# Mutating an antibody against a phasin protein

The target is a phasin protein from Rhodobacterales.

Target sequence: MSDLELFTKAMHGAAELVDRYGEEFLPAFIAMEEQVRIAQQQSTAMSRALATAKEMAAKSRRSKSYQR

Starting antibody Fv, with heavy and light chains each numbered sequentially: VH: QVQLQESGPGLVKPSETLSLTCTVSGGSISSSTDAWGWIRQPPGKGLEWIGSIFPWGFTRYNPSLKSRVTISVDTSKNQFSLKMNSMTAADTAVYYCAREGDLKDKSTGKYVEMSFDYWGQGTLVTVSS VL: QSALTQPPSVSGAPGQRVAISCTGSSANIGAGKHVHWYQQLPRTAPKLLIYGGSNRHSGVPDRFSGSQSGTSASLVITGLQPEDEADYFCQSFDPSSNSWVFGTGTKVTVL

The two are predicted to dock like this:
Amino acid sequence: MSDLELFTKAMHGAAELVDRYGEEFLPAFIAMEEQVRIAQQQSTAMSRALATAKEMAAKSRRSKSYQR
Amino acid sequence: QVQLQESGPGLVKPSETLSLTCTVSGGSISSSTDAWGWIRQPPGKGLEWIGSIFPWGFTRYNPSLKSRVTISVDTSKNQFSLKMNSMTAADTAVYYCAREGDLKDKSTGKYVEMSFDYWGQGTLVTVSS
Amino acid sequence: QSALTQPPSVSGAPGQRVAISCTGSSANIGAGKHVHWYQQLPRTAPKLLIYGGSNRHSGVPDRFSGSQSGTSASLVITGLQPEDEADYFCQSFDPSSNSWVFGTGTKVTVL
Repeated sequence: MSDLELFTKAMHGAAELVDRYGEEFLPAFIAMEEQVRIAQQQSTAMSRALATAKEMAAKSRRSKSYQR
Repeated sequence: QVQLQESGPGLVKPSETLSLTCTVSGGSISSSTDAWGWIRQPPGKGLEWIGSIFPWGFTRYNPSLKSRVTISVDTSKNQFSLKMNSMTAADTAVYYCAREGDLKDKSTGKYVEMSFDYWGQGTLVTVSS
Repeated sequence: QSALTQPPSVSGAPGQRVAISCTGSSANIGAGKHVHWYQQLPRTAPKLLIYGGSNRHSGVPDRFSGSQSGTSASLVITGLQPEDEADYFCQSFDPSSNSWVFGTGTKVTVL
């Protein structure tokens, strides 16, 4: 199970505890919400890095075409 | 049926750290709304809640013990643990692990405050030089 | 200040009724928090007896009943049996300290 899946389940559990028992569980929900945000950002990091590298290669190819 | 079993040393020297493990069987440490707790009872005295942990790592501690207590969970081993630093003779007690379960009021169908619905048999920890 | 107050002991003959009080405060029972009750037979672990003020846990005989009002709760045992000789503890949550609070405990003696 990925970190995103784990923290999403934890966030949902904390939300249910807030609904049942009130604000004593709100700090737990906020903490898990932040972990989900971090995990979501990390799950797209490879795609974003590869897109950046592709854009850099395209720029380099255009520069070389001006020399010939 | 869920069963809990405490394990660890029965004798701890003053100033040392107590380390106990609770092994859960007949069920799993997986529900995000169940908590798993430690309670102690000095010989001939009452019950004192030490703290509880949810499977996703959220902990709550007795404020009077919080500075020296750490509770952890290992869901892959179906276990949770207690560490208590700086033990003194006043910490001599039977230590219980228990499940803090969420039950519904039978007449309304709504959840009530969580309760310790299953307990281990307890393990005596003596602090002596 | 954090413990719930119970009488140290109560007694009754077989077949009789005994009642155990549990007195808290506005910080716990009086904040609308449910009271749970635990039975501890001699040299055994506690077991859940009554939860949510008045609900009997699985396997608990109907001669045990619980109620709560205001800042207090009560456990009543009717038809007292020799096997009911045990220690009884109430419990409530204190939201201001985010902690569970147990009662001082009551020893029930069957005469």

All structures and binding outcomes here are predicted by computation, not measured.

## Variant 1: heavy Y111F

The starting design has no reliably modelled pose, so the contacts of Y111 in CDR-H3 are unknown. What does removing its hydroxyl do?

Prediction: The variant ranks about level with the start, and the mutation is not kept. F111 rests against target R20, but losing the hydroxyl makes no evident difference.

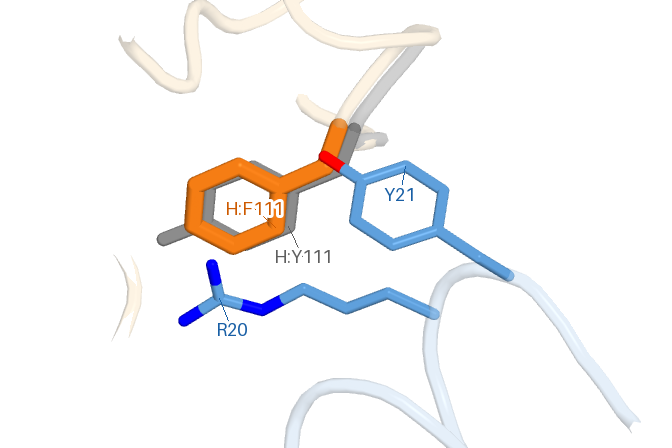
Heavy Y111F with target R20 and Y21, showing the old side chain in gray, the new one in orange and target residues in blue. Here and below, any dashes link polar atoms that lie close in one sampled model; the discussion ignores those that don't recur across predictions.

## Variant 2: heavy E113D

E113, also in CDR-H3, likewise has no contacts that can be assigned. How does a shorter acidic side chain fare?

Prediction: It ranks higher, making this the best design so far. D113 only grazes target Y21, too little to explain the gain. Holding the charge nearer the backbone may suit the loop.

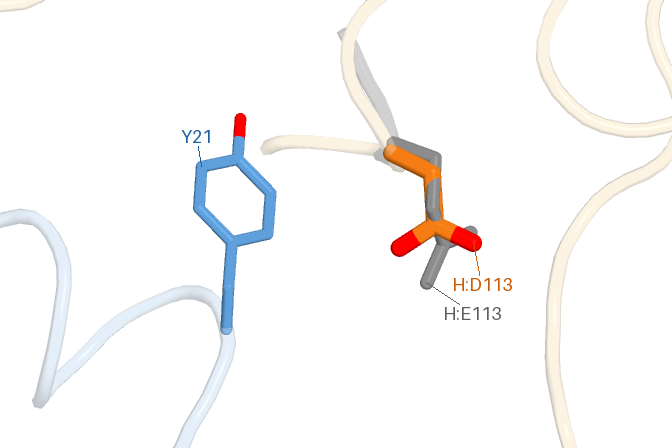
Heavy E113D with target Y21.

## Variant 3: heavy R60F

R60 in CDR-H2 lies against target F25. What happens with an aromatic ring in its place?

Prediction: The variant is predicted to bind worse than the best design so far and is dropped. It has no dependable pose. Two phenyl rings can pack well, but a rigid ring may not fit where the flexible arginine does.

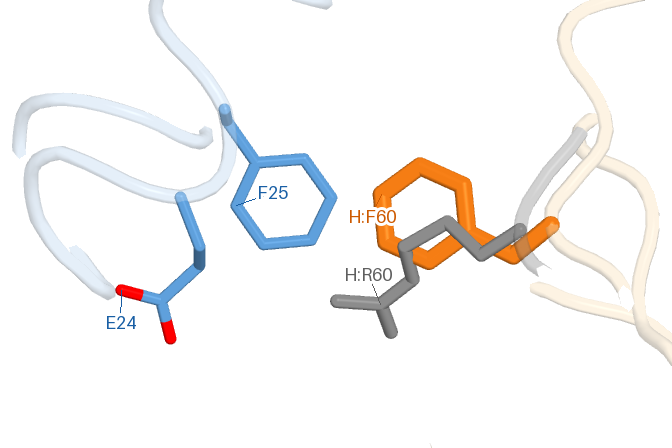
Heavy R60F with target E24 and F25.

## Variant 4: heavy F54V

F54 in CDR-H2 packs against target L17 and F25. Can a smaller hydrophobic residue do the job?

Prediction: The variant ranks far lower, and F54 stays. No convincing pose emerges. Valine is probably too short to span both target residues, which seems to matter greatly in this design.

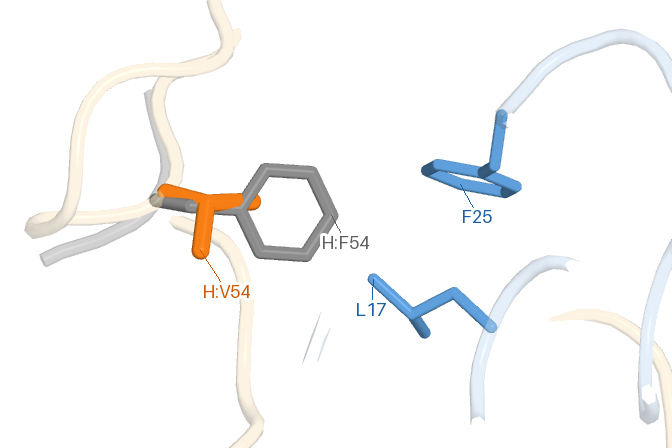
Heavy F54V laid onto the earlier design's pose, with target L17 and F25.

## Variant 5: heavy F58W

F58 in CDR-H2 contacts target F25 and A28. What does a larger ring system do here?

Prediction: This variant is superior by the score, and W58 joins D113 in the best design so far. The tryptophan covers target P27, A28 and A31 and no longer packs against F25. Those small side chains probably leave a shallow nonpolar patch that suits a broad, flat indole.

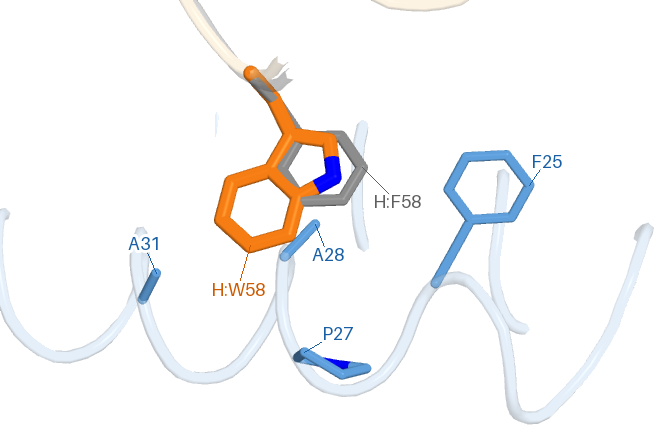
Heavy F58W with target F25, P27, A28 and A31.

## Variant 6: heavy M114Y

M114 in CDR-H3 sits against target Y21. How does a tyrosine compare?

Prediction: It ranks lower, so methionine remains. Heavy Y114 touches target L17 as well as Y21, yet the wider contact does not pay. A stiff ring may fit this space less comfortably than a flexible chain.

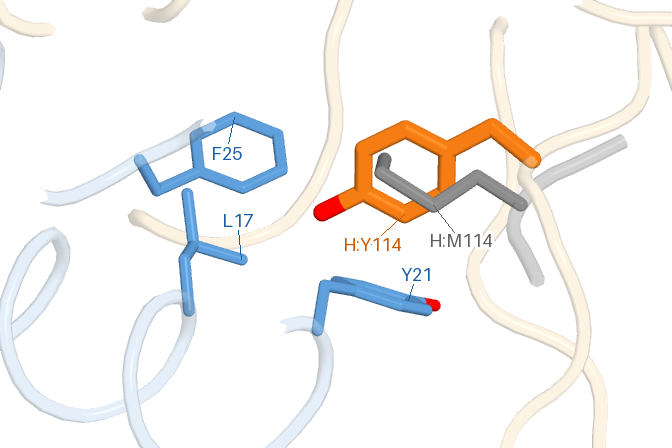
Heavy M114Y with target L17, Y21 and F25.

## Variant 7: heavy R60K

R60 still packs against target F25. Is lysine, with the same charge, an equivalent?

Prediction: The variant is inferior by the score and is set aside. K60 makes no consistent contact with the target, although heavy Y111 gains a hydrogen bond to target R20. With phenylalanine also ranking lower, the position seems to favor arginine's combination of reach and a flat, charged tip.

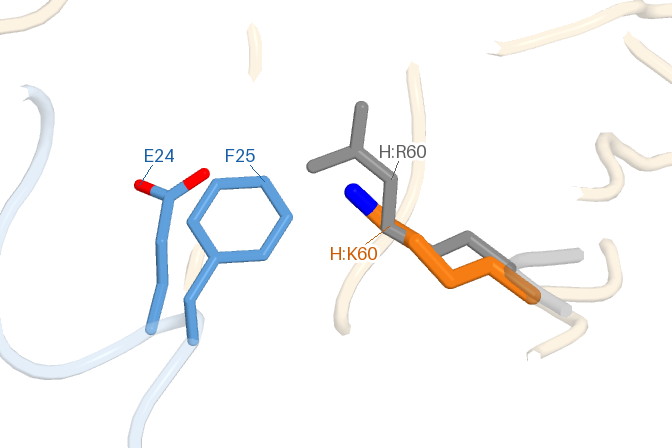
Heavy R60K with target E24 and F25.

## Variant 8: light F93R

F93 in CDR-L3 rests on target E24. What follows from exchanging the ring for a positive charge?

Prediction: The variant is predicted to bind better and becomes the best design so far. R93 keeps the packing and adds a salt bridge to target E24, probably because arginine complements a carboxylate as phenylalanine cannot. Heavy R60 loses its contact with target F25, so that contact is not indispensable.

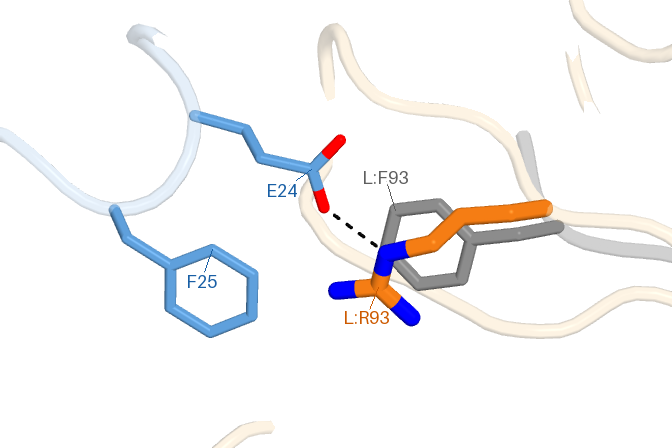
Light F93R with target E24 and F25.

## Variant 9: heavy F54I

F54 continues to span target L17 and F25. Can isoleucine, a little larger than valine, stand in?

Prediction: This variant ranks far lower and is discarded. I54 keeps target F25 but loses L17. Heavy W56 also leaves target A28, and the backbone hydrogen bond from heavy V112 to target Y21 disappears. The branched side chain may shift how the target sits across the loops.

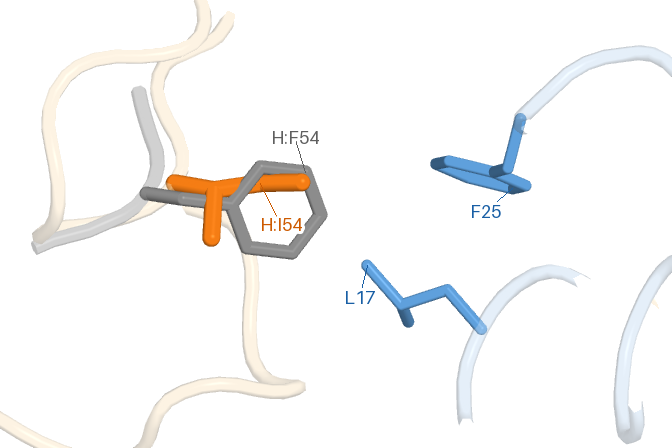
Heavy F54I with target L17 and F25.

## Variant 10: heavy F54V

The best design so far has acquired heavy W58 and light R93 since variant 4, and F54 still contacts target L17 and F25. What does valine do in this setting?

Prediction: The variant ranks about the same, and F54 is retained. V54 merely brushes target L17, the heavy V112 hydrogen bond is lost, and heavy D113 comes close to the like-charged target E24. However, heavy R60 and M114 now pack against target F25, which may compensate. A mutation's cost evidently depends on its surroundings, and size alone cannot explain why isoleucine fares so much worse.

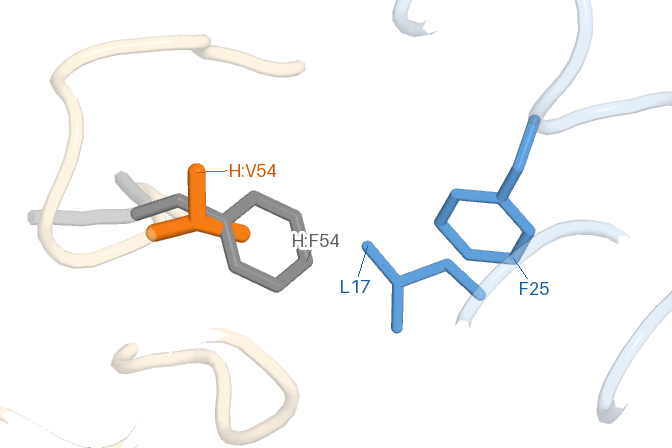
Heavy F54V with target L17 and F25.

## Variant 11: heavy S32G

S32 in CDR-H1 lightly touches target K9, G13 and L17. Does its small side chain matter?

Prediction: The variant is predicted to bind far worse, so serine stays. G32 has no persistent target contact. Heavy T33 trades its packing on target E16 and R20 for packing on G13 and a hydrogen bond to R20, while heavy W56 moves from target A28 to L17. Glycine's backbone freedom may let the loop rearrange unfavorably.

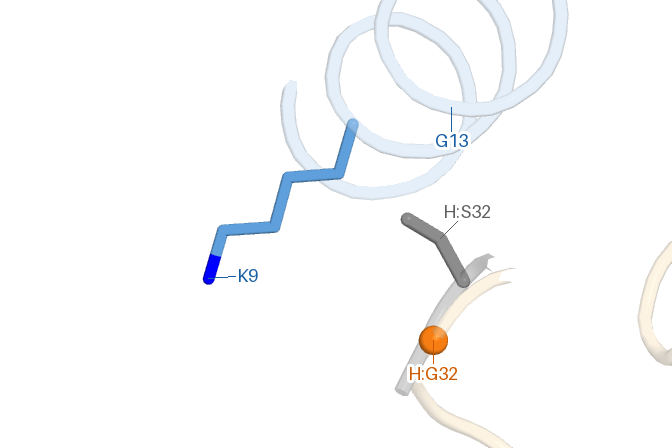
Heavy S32G with target K9 and G13.

## Variant 12: heavy T33Q

T33 in CDR-H1 nestles against target E16, L17 and R20. How does a longer polar side chain fare?

Prediction: It is far inferior by the score and is not adopted. Q33 gives up that packing and only skims target G13. Compact threonine probably fits close against the helix where glutamine cannot.

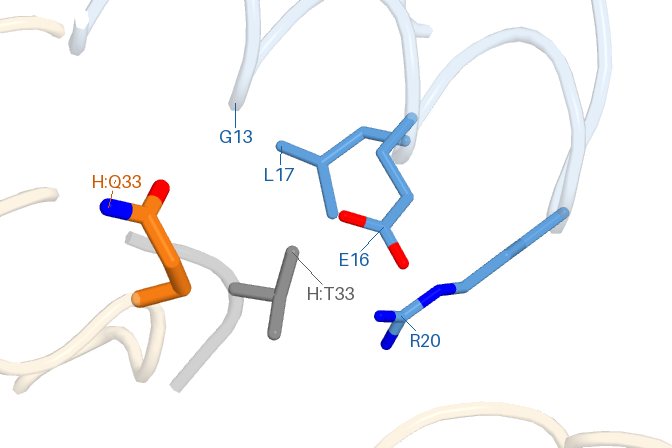
Heavy T33Q with target G13, E16, L17 and R20.

## Variant 13: heavy D102M

D102 in CDR-H3 forms a salt bridge with target R20. What if it becomes hydrophobic?

Prediction: The variant ranks far lower, and D102 stays. M102 and heavy W56 both pack against target L17, but the salt bridge is gone and heavy T33 loses its packing on target E16, L17 and R20. The charge pair likely helps hold this stretch of helix in place.

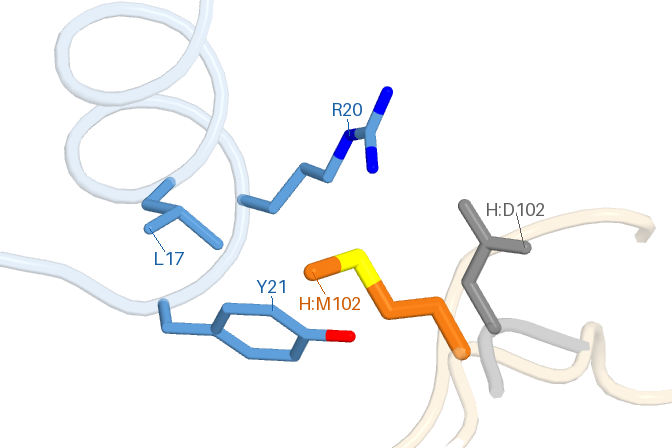
Heavy D102M with target L17, R20 and Y21.

## Variant 14: heavy M114V

M114 packs against target Y21. What does a short, branched side chain do there?

Prediction: The variant is predicted to bind much worse and is dropped. V114 still touches target Y21, but heavy V112 loses its backbone hydrogen bond to that residue. Since tyrosine also ranks lower, methionine's slim, flexible shape may be what lets the loop settle around Y21.

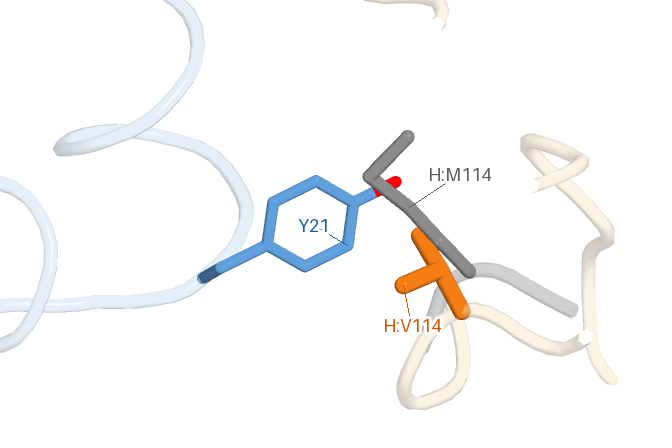
Heavy M114V with target Y21.

## Variant 15: heavy Y111F

In the best design so far, Y111 lies against target R20. Does its hydroxyl matter in this pose?

Prediction: The score is essentially unchanged, and tyrosine is kept. F111 packs against target R20 and Y21. Together with variant 1, this suggests that the ring supplies the useful contact and the hydroxyl is optional.

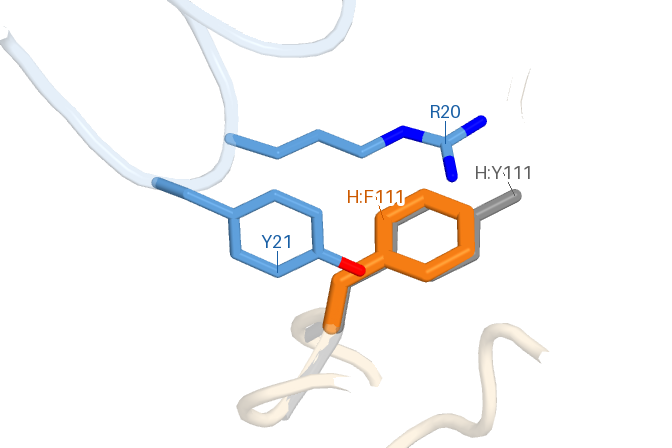
Heavy Y111F with target R20 and Y21.

## Variant 16: heavy D113P

D113 makes only glancing contact with target Y21. How does proline fare at this position?

Prediction: It ranks far lower, leaving D113 in place. P113 packs against target Y21, and heavy W56 gains contact with target L17, so lost contacts do not explain the drop. Proline may distort the backbone of CDR-H3. As aspartate also outranks glutamate, this position may chiefly affect the loop's shape.

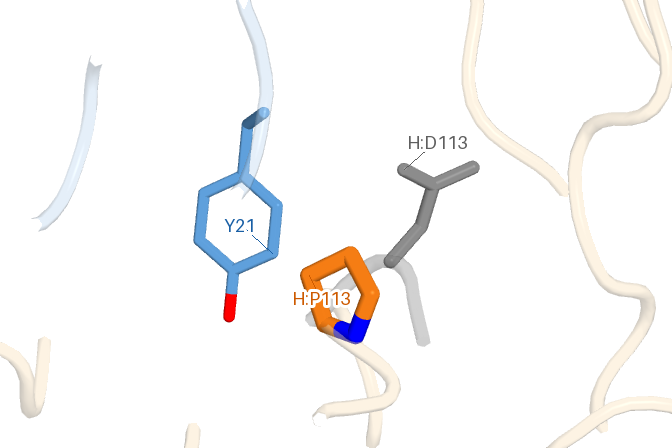
Heavy D113P with target Y21.

## Variant 17: light K33L

K33 in CDR-L1 forms a salt bridge with target E24, as light R93 does. Can leucine take its place?

Prediction: The variant is far inferior by the score, and K33 remains. The complex can no longer be modelled with confidence. Leucine cannot pair with a carboxylate, and light R93 alone is apparently not enough to anchor E24.

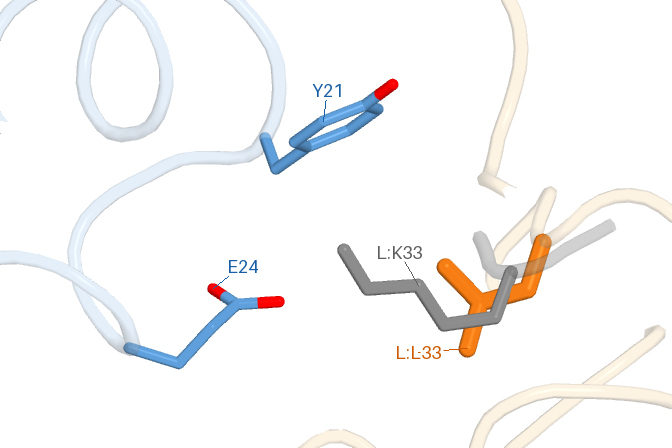
Light K33L with target Y21 and E24.

## Variant 18: heavy D34E

D34 in CDR-H1 has no regular contact with the target. What does lengthening it by one carbon do?

Prediction: The variant ranks higher, and the mutation is kept. E34 makes no regular target contact either, but heavy R60 regains its packing on target F25. The benefit is probably indirect, and the contacts do not show how it arises.

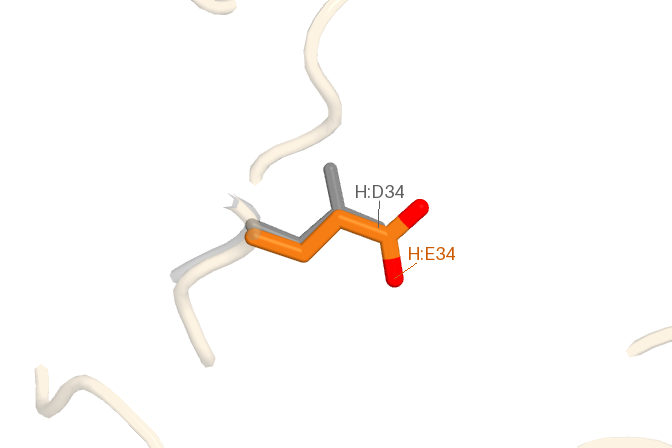
Heavy D34E, with no target residue near enough to be drawn.

## What the target wants from a binder

The best design overall is variant 18, which carries heavy D34E + F58W + E113D and light F93R. It is predicted to bind far better than the start, with moderate confidence in the modelled interface.

Final sequence: VH: QVQLQESGPGLVKPSETLSLTCTVSGGSISSSTEAWGWIRQPPGKGLEWIGSIFPWGWTRYNPSLKSRVTISVDTSKNQFSLKMNSMTAADTAVYYCAREGDLKDKSTGKYVDMSFDYWGQGTLVTVSS VL: QSALTQPPSVSGAPGQRVAISCTGSSANIGAGKHVHWYQQLPRTAPKLLIYGGSNRHSGVPDRFSGSQSGTSASLVITGLQPEDEADYFCQSRDPSSNSWVFGTGTKVTVL

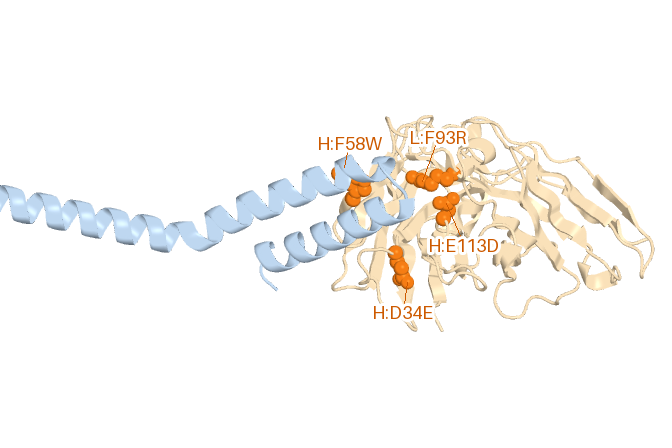
The final complex, with the target in pale blue, the binder in pale orange and side chains that differ from the start as orange spheres.

The predictions favor large aromatic side chains over the nonpolar parts of the target's helices. Heavy W58 covers target P27, A28 and A31, and the untested heavy W56 covers A10, A14, A28 and M32. Heavy F54 spans target L17 and F25; isoleucine ranks far lower there, and valine is tolerated in only one of two settings. Beside target F25, heavy position 60 favors arginine over lysine or phenylalanine.

The charged target residues call for opposite charges. Target R20 pairs with heavy D102 and is flanked by a ring at heavy 111, either tyrosine or phenylalanine. Target E24 pairs with light K33 and R93, with light P95 packed alongside.

Elsewhere, the predictions favor a close fit. Compact heavy T33 sits against target G13, E16, L17 and R20, while flexible heavy M114 and the backbone of heavy V112 hold target Y21. Heavy S32, E34 and D113 are preferred to the alternatives tried despite little or no direct contact.

The changes to avoid are hydrophobic replacements for the salt bridges, glycine at heavy 32, glutamine at heavy 33, proline at heavy 113, and tyrosine or valine at heavy 114. Several of these create new contacts and still rank lower, so added contact alone is a poor guide to predicted binding.